# Shaping a minibinder against bacterial thioredoxin

Our target is a bacterial thioredoxin: MATINLDDRGVIVTCAACGQQNRLSYERLGDTVRCGQCKAPLAAPASPIEIGSAADFDRLITRSSLPVVVDYWAPWCGPCRMVAPEIQEVAARQAGRFLVVKVNTDALSDLGQRFGVKSIPTLAVFAGGREIARTAGARPARDIEAFVQSATQPLHR

Our starting binder is a 64-residue miniprotein: QDYYNQMSKEQALEFIKEALRHLREKKARKLFEEYYRRIAESKDEKEIKRLFKEFYKEYRKVPQ

Here is the predicted structure of the unmutated complex.
């Protein structure tokens, strides 16, 4: 299971110590939280979050305490599916620093249209409820990380 | 241009080039360089897609 699901109240994560499913509110995604059952620390989301609706997307980008990296894709897009492991690796390595979400533009065509997605795969970075960067094409995980880091860094470093 | 398949020859070559930038292991480097050359020399879009798919399977076996 390489992706994490969400609902109207938060992100569903599974405790690594006891297996209990926990719901993290969107505002607490950057916090250290503990499992409600066994009190072990819950790992930050370490897999891409699958977006099921435009409402879930809007809640996530507006309420998330972390930057959100959006992977726009579609089932018919061979390159999108072939290099999906790159996105999975980024989500795992950058857990707790930013979130990775996936938007299926076939299922959620309104989102693709609203944000002017004209090619796939496309990566976009959202922070503070606003898109702050975008890049097209498949790329290795380290390139994706560099892209996000550049977008979220102060300009003149 | 809008919803077309995004793996062009140029994008495949760029992916392999970026993968090589971080790779130190000699056997894997030679293999990836061979895929780069074969894709660069090809004019057949179906062959390029097949070669990149083969390359990507090998790429995933190598620790990054």
């Amino acid at each position: 299971m390489a992706t994490i699901n969400l609902d109207d109240r938060g992100v569903i994560v599974t405790c690594a110590a006891c297996g209990q499913q926990n719901r993290l509110s969107y505002e607490r995604l950057g916090d250290t939280v503990r499992c409600g059952q066994c009190k072990a620390p819950l790992a930050a989301p370490a897999s891409p979050i699958e977006i099921g609706s435009a409402a879930d997307f809007d809640r996530l980008i507006t309420r998330s305490s972390l930057p959100v990296v959006v992977d726009y894709w579609a089932p018919w897009c061979g390159p999108c599916r072939m290099v999906a492991p790159e996105i999975q690796e980024v989500a795992a390595r950058q857990a707790g620093r930013f979130l990775v979400v996936k938007v299926n533009t076939d299922a959620l065509s309104d989102l693709g249209q609203r944000f002017g997605v004209k090619s796939i795969p496309t990566l976009a970075v959202f922070a503070g409820g606003r898109e702050i960067a975008r890049t097209a094409g498949a790329r290795p995980a380290r390139d994706i990380e560099a892209f996000v880091q550049s977008a979220t860094q102060p300009l003149h470093r | 241009q809008d919803y077309y398949n995004q793996m062009s020859k140029e994008q495949a070559l760029e992916f392999i080039k970026e993968a090589l930038r971080h790779l130190r292991e000699k056997k894997a480097r030679k293999l990836f360089e061979e895929y780069y050359r074969r894709i660069a020399e090809s004019k057949d879009e179906k062959e390029i897609k097949r070669l990149f798919k083969e390359f990507y399977k090998e790429y995933r076996k190598v620790p990054q």

The site we will look at includes the target's W76-C77-G78-P79 segment, the helical stretch from there to R93, and a neighboring loop and helix from A138 to A146. It mixes nonpolar side chains with acidic and basic ones.

Every structure and binding effect here is a model's prediction, and none comes from an experiment. Each trial makes one mutation in the working design, the best so far, and we keep it only if predicted binding improves. Mutated residues always belong to the binder.

## Y4I

We begin in the binder's N-terminal loop, replacing a tyrosine with isoleucine. The starting design cannot be placed reliably on the target, so Y4 has no contacts we can name. Computed binding stays about the same. I4 only grazes the target's K118, S119 and I120, probably too lightly to anchor anything.

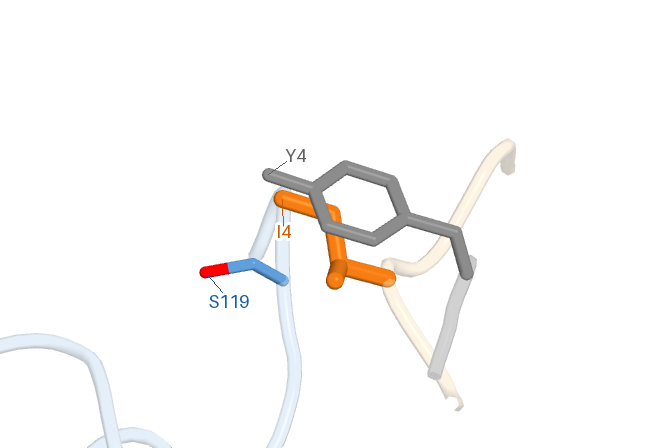
Y4I beside target S119, with the old side chain gray, the new one orange and target residues blue. Throughout, dashed lines are the polar contacts of just the one model drawn; the discussion ignores those that don't recur across predictions.

## Y3M

Next door, Y3, also without defined contacts, becomes a flexible methionine. The predicted effect is neutral. The binder's placement remains uncertain, so we have no contacts to interpret.

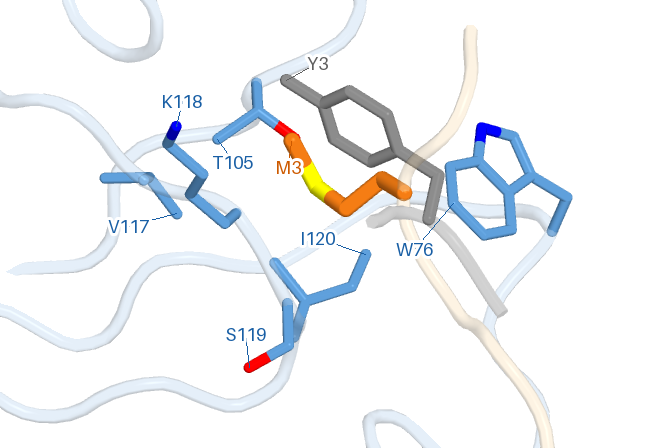
Y3M with target W76, T105 and V117 through I120.

## Y3E

Now the same tyrosine becomes a negatively charged glutamate. This is predicted to improve binding, and E3 enters the working design. We now have a pose to read, yet E3 makes no lasting contact with the target. The contacts don't explain the gain, which may be indirect.

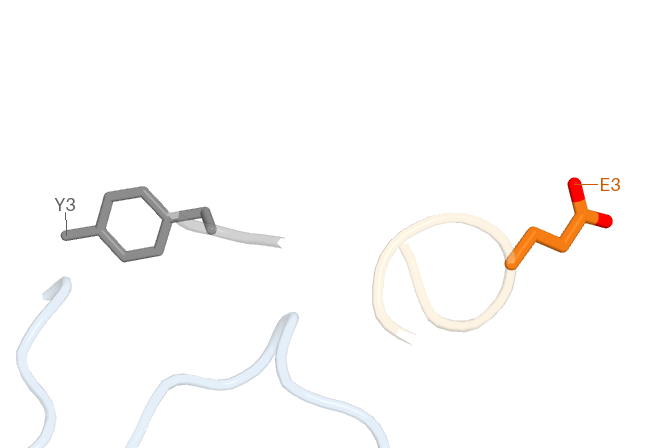
Y3E in superimposed binders, with no target residue near enough to draw.

## Q64H

At the binder's C-terminus, Q64 makes a backbone hydrogen bond to target R142. With histidine here, computed binding hardly moves. The backbone bond switches to target R93, and the binder's H22 loses its hydrogen bond to target D143. This end apparently tolerates more than one arrangement.

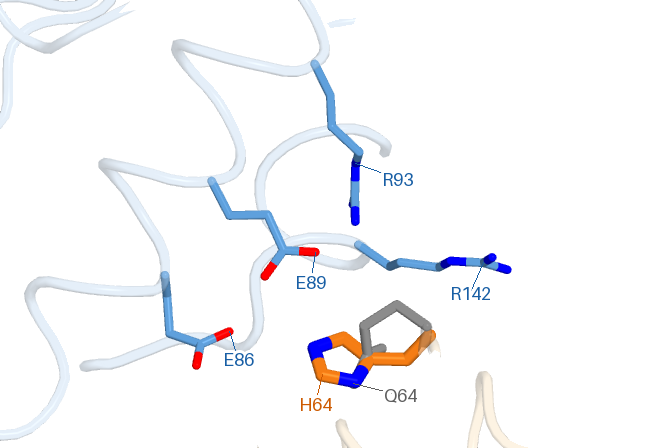
Q64H with target E86, E89, R93 and R142.

## R60Y

R60, in the binder's third helix, forms salt bridges with target E86 and E89. We try tyrosine, and the predicted effect is strongly negative. The variant has no dependable pose. A neutral ring cannot pair with those carboxylates as arginine does, which likely accounts for the loss.

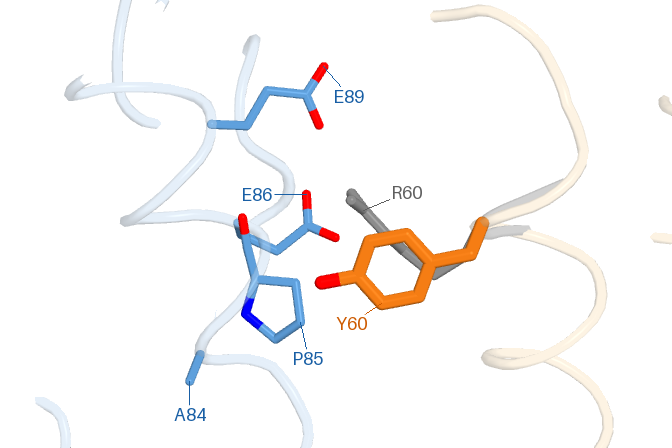
R60Y in superimposed binders, with target A84, P85, E86 and E89.

## Y56F

One turn away, Y56 rests against target V83 and E86 and hydrogen-bonds to E86. Phenylalanine keeps the ring and removes the hydroxyl. Computed binding goes down sharply, and the binder's position becomes uncertain. Since only the hydroxyl is missing, its bond to E86 appears to be important.

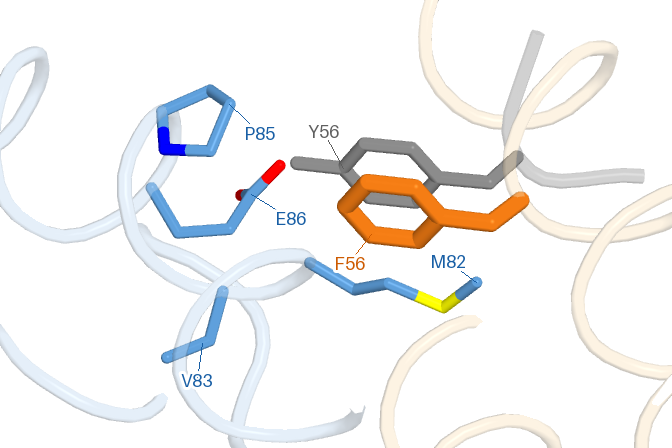
Y56F with target M82, V83, P85 and E86.

## E18D

In the first helix, E18 lies against target P140 and D143, close to the latter's negative charge. Aspartate shortens the side chain by one carbon. The mutation is predicted to impair binding, and no reliable pose emerges. Aspartate plausibly keeps the repulsion while offering less surface for packing.

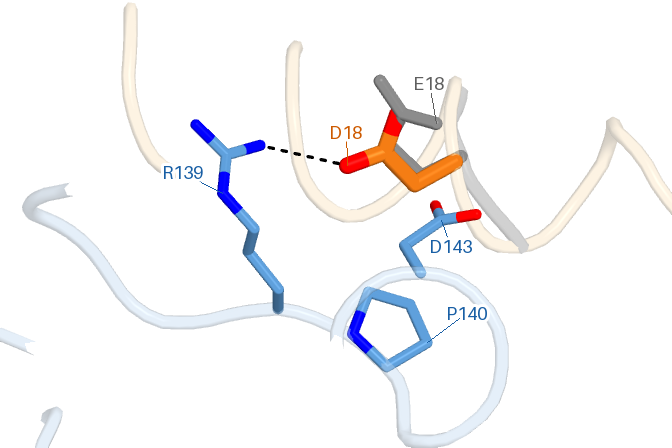
E18D with target R139, P140 and D143.

## D2S

Back in the N-terminal loop, D2 has no persistent partner on the target. Changing it to serine leaves computed binding essentially level. S2 finds no partner either, so this position seems to lie outside the interface.

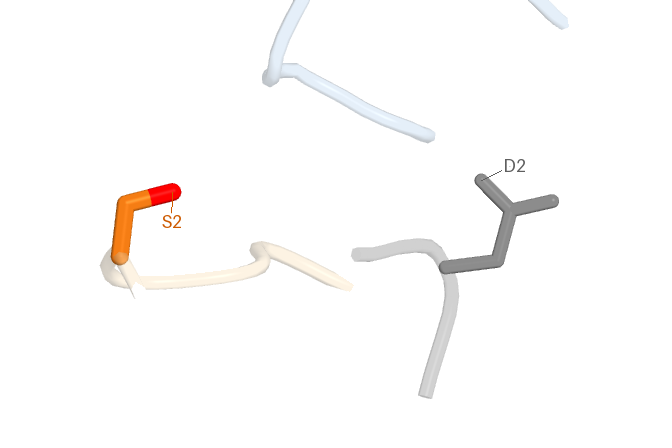
D2S in superimposed binders, with no target residue in drawing range.

## Y59F

Y59, in the third helix, hydrogen-bonds to target E86 and leans on E86 and P140. What happens when it loses its hydroxyl? The predicted effect is negligible. F59 retains the packing, and elsewhere the binder's Y4 meets target W76. Compare this with Y56: both tyrosines bond to the same glutamate, but only this hydroxyl looks dispensable.

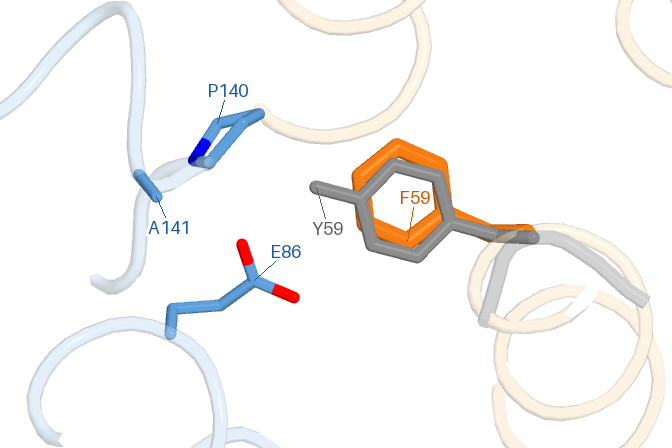
Y59F with target E86, P140 and A141.

## E18N

We return to E18, against target P140 and D143, and substitute asparagine. Computed binding goes up substantially, and we carry N18 forward alongside E3.

N18 touches the same residues without placing a negative charge beside D143. Asparagine is nearly the size of the aspartate we tried earlier, so relief of repulsion is the likely reason. The binder's Y4 also gains contact with target W76, but that happened with Y59F too, without a predicted benefit.

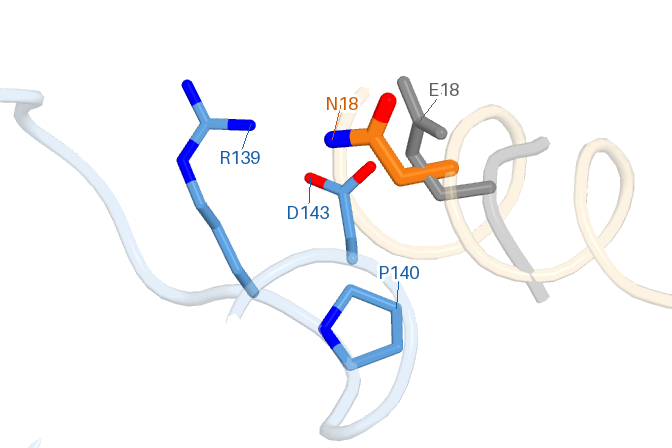
E18N with target R139, P140 and D143.

## N5W

N5, in the N-terminal loop, shares a backbone-to-backbone hydrogen bond with target G78. We put in tryptophan, and the predicted effect is negative. W5 lies against target I120 and the binder's N18 gains a hydrogen bond to target D143, but the G78 bond is gone. The bulky ring may pull the loop away from its backbone pairing.

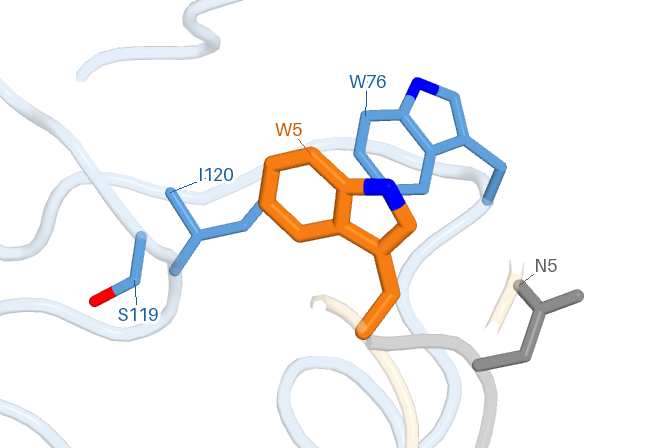
N5W in superimposed binders, with target W76, S119 and I120.

## Q11R

Q11, in the first helix, just brushes target P79. Arginine, longer and positively charged, is predicted to impair binding severely. The binder no longer has a well-defined placement. So light an original contact doesn't explain this, though the extra length or charge may fit poorly here.

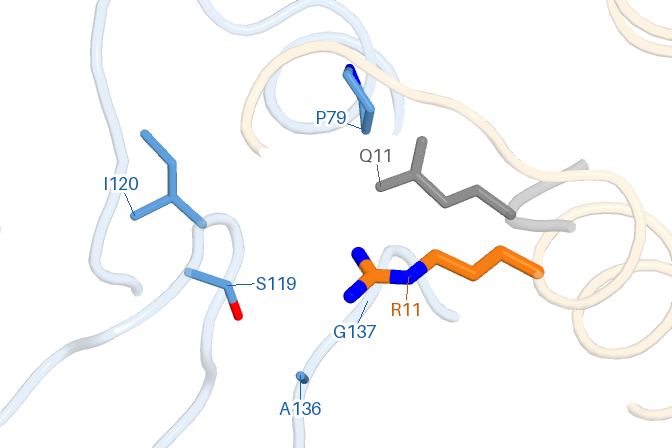
Q11R with target P79, S119, I120, A136 and G137.

## E14N

E14, on the same helix, has no consistent contact with the target. With asparagine, computed binding is about unchanged, and N14 stays unengaged too. This is the substitution we made at position 18, which suggests that removing a negative charge matters only where it faces a like charge.

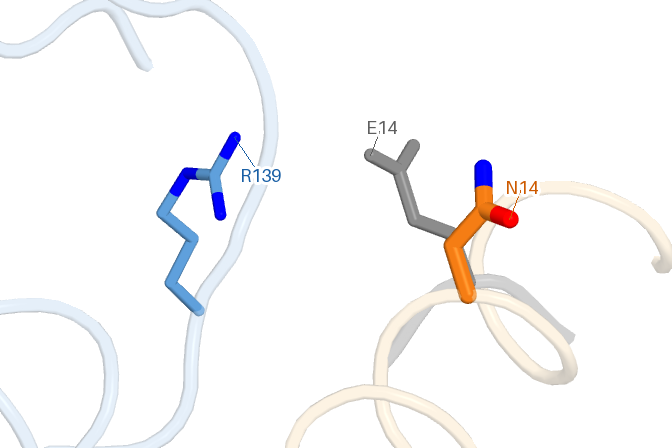
E14N with target R139.

## Y59N

The working design still has Y59, bonded to target E86 and nestled against E86 and P140. This time it becomes asparagine. Computed binding goes down steeply, and the pose is no longer trustworthy. Since phenylalanine is tolerated, the ring's packing is probably what counts, and a small polar group cannot supply it.

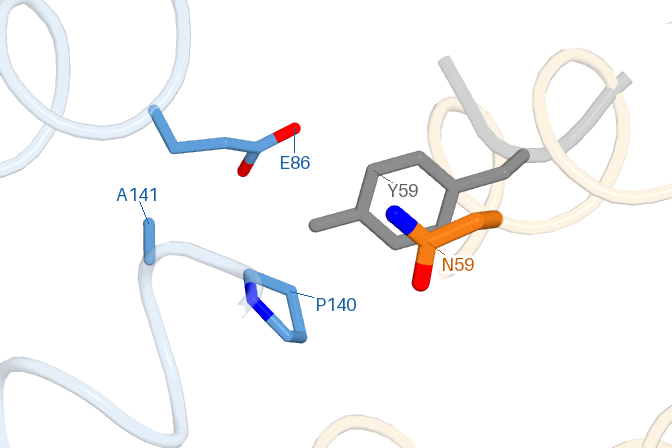
Y59N with target E86, P140 and A141.

## F15E

F15, in the first helix, sits among target V83, E86, A138, R139 and P140. We exchange it for glutamate, and the predicted effect is negative and large.

The binder shifts. E15 contacts target P79 and G137 and hydrogen-bonds to the backbone of A138. The binder's N18 leaves P140 for A136 and G137, and its H22 meets R139, while its Y4 and N5 lose their links to W76 and G78. A carboxylate likely cannot replace a nonpolar ring here, particularly beside target E86.

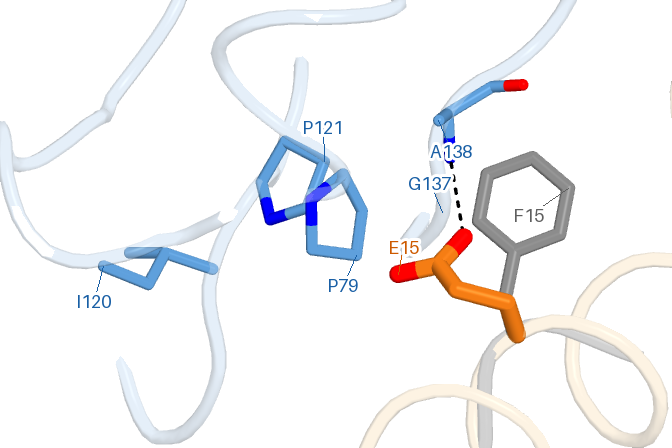
F15E in superimposed binders, with target P79, I120, P121, G137 and A138.

## N18L

N18 is in contact with target P140 and D143. Leucine is similar in shape but nonpolar. It is predicted to improve binding, so L18 replaces N18 in the working design. It keeps those contacts and also reaches target R139. Leucine still avoids the charge repulsion, and it presumably fits better against the proline ring and the aliphatic part of the arginine.

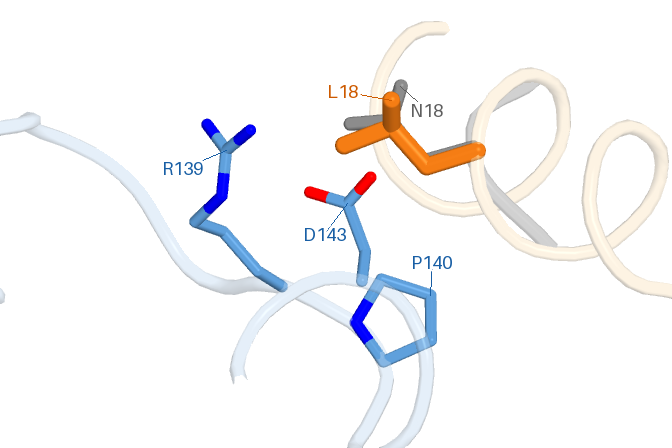
N18L with target R139, P140 and D143.

## F15V

Now we give F15, which spans target V83, E86 and A138 through P140, a smaller nonpolar replacement in valine. Computed binding goes down by a wide margin. The binder adopts another pose, with V15 against target P79 and M82. Taken with F15E, this suggests that being nonpolar is insufficient, and that the ring's size and shape hold the binder in register.

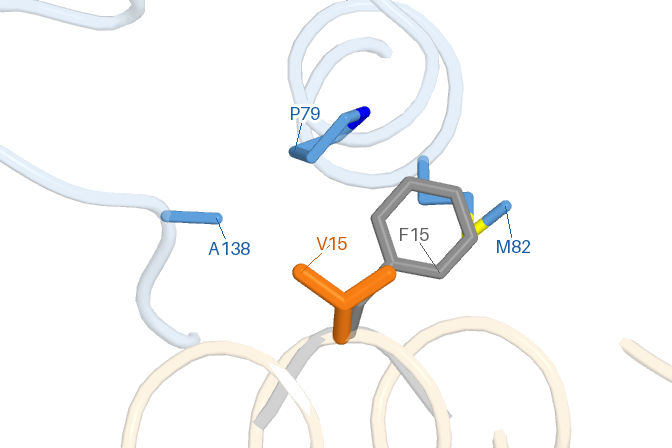
F15V in superimposed binders, with target P79, M82 and A138.

## R38K

R38, in the second helix, makes no sustained contact with the target. Lysine preserves its charge, and the mutation is predicted to leave binding much as it is. K38 also stays clear of the target, as we might expect for a conservative change away from the interface.

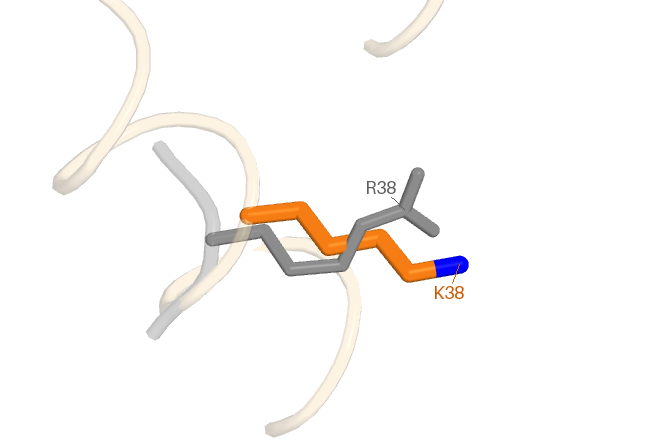
R38K, with no target residue close enough to show.

## The resulting design

The best design carries Y3E and E18L, the latter reached through asparagine: QDEYNQMSKEQALEFIKLALRHLREKKARKLFEEYYRRIAESKDEKEIKRLFKEFYKEYRKVPQ

Its predicted binding is far better than that of the starting design, and its interface is modelled with confidence.

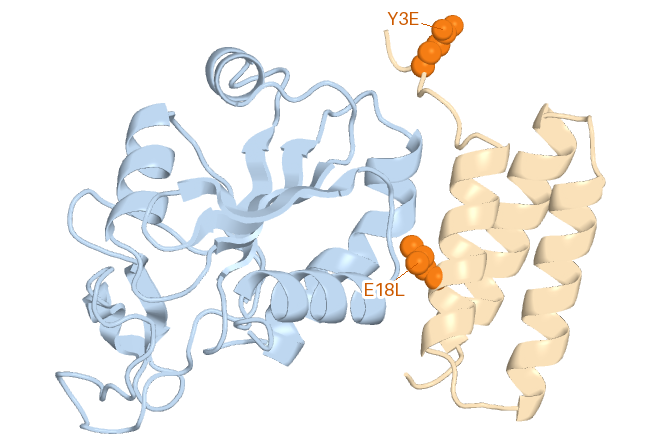
The whole final complex, with the target pale blue, the binder pale orange and side chains that differ from the start as orange spheres.

## What this target wants

The predictions favor a large aromatic residue at binder position 15, between target V83 and P140, and a ring at 59, with or without a hydroxyl. They favor tyrosine at 56 for its hydrogen bond to target E86, and arginine at 60 to pair with E86 and E89. At 18, beside target P140 and D143, they prefer an uncharged side chain, with leucine the best of those tried.

Around this core, they favor keeping N5, whose backbone pairs with target W76 and G78, and E3, for reasons the contacts leave open. The binder's Y4, M7, H22 and F52 also touch the target in the final model, though no trial establishes what they need there. Positions 2, 14, 38 and 64 tolerate the substitutions tried.

Finally, the predictions argue against an acid facing target D143, smaller side chains in place of the rings at 15 and 59, loss of the hydroxyl at 56 or the charge at 60, tryptophan at 5 and arginine at 11.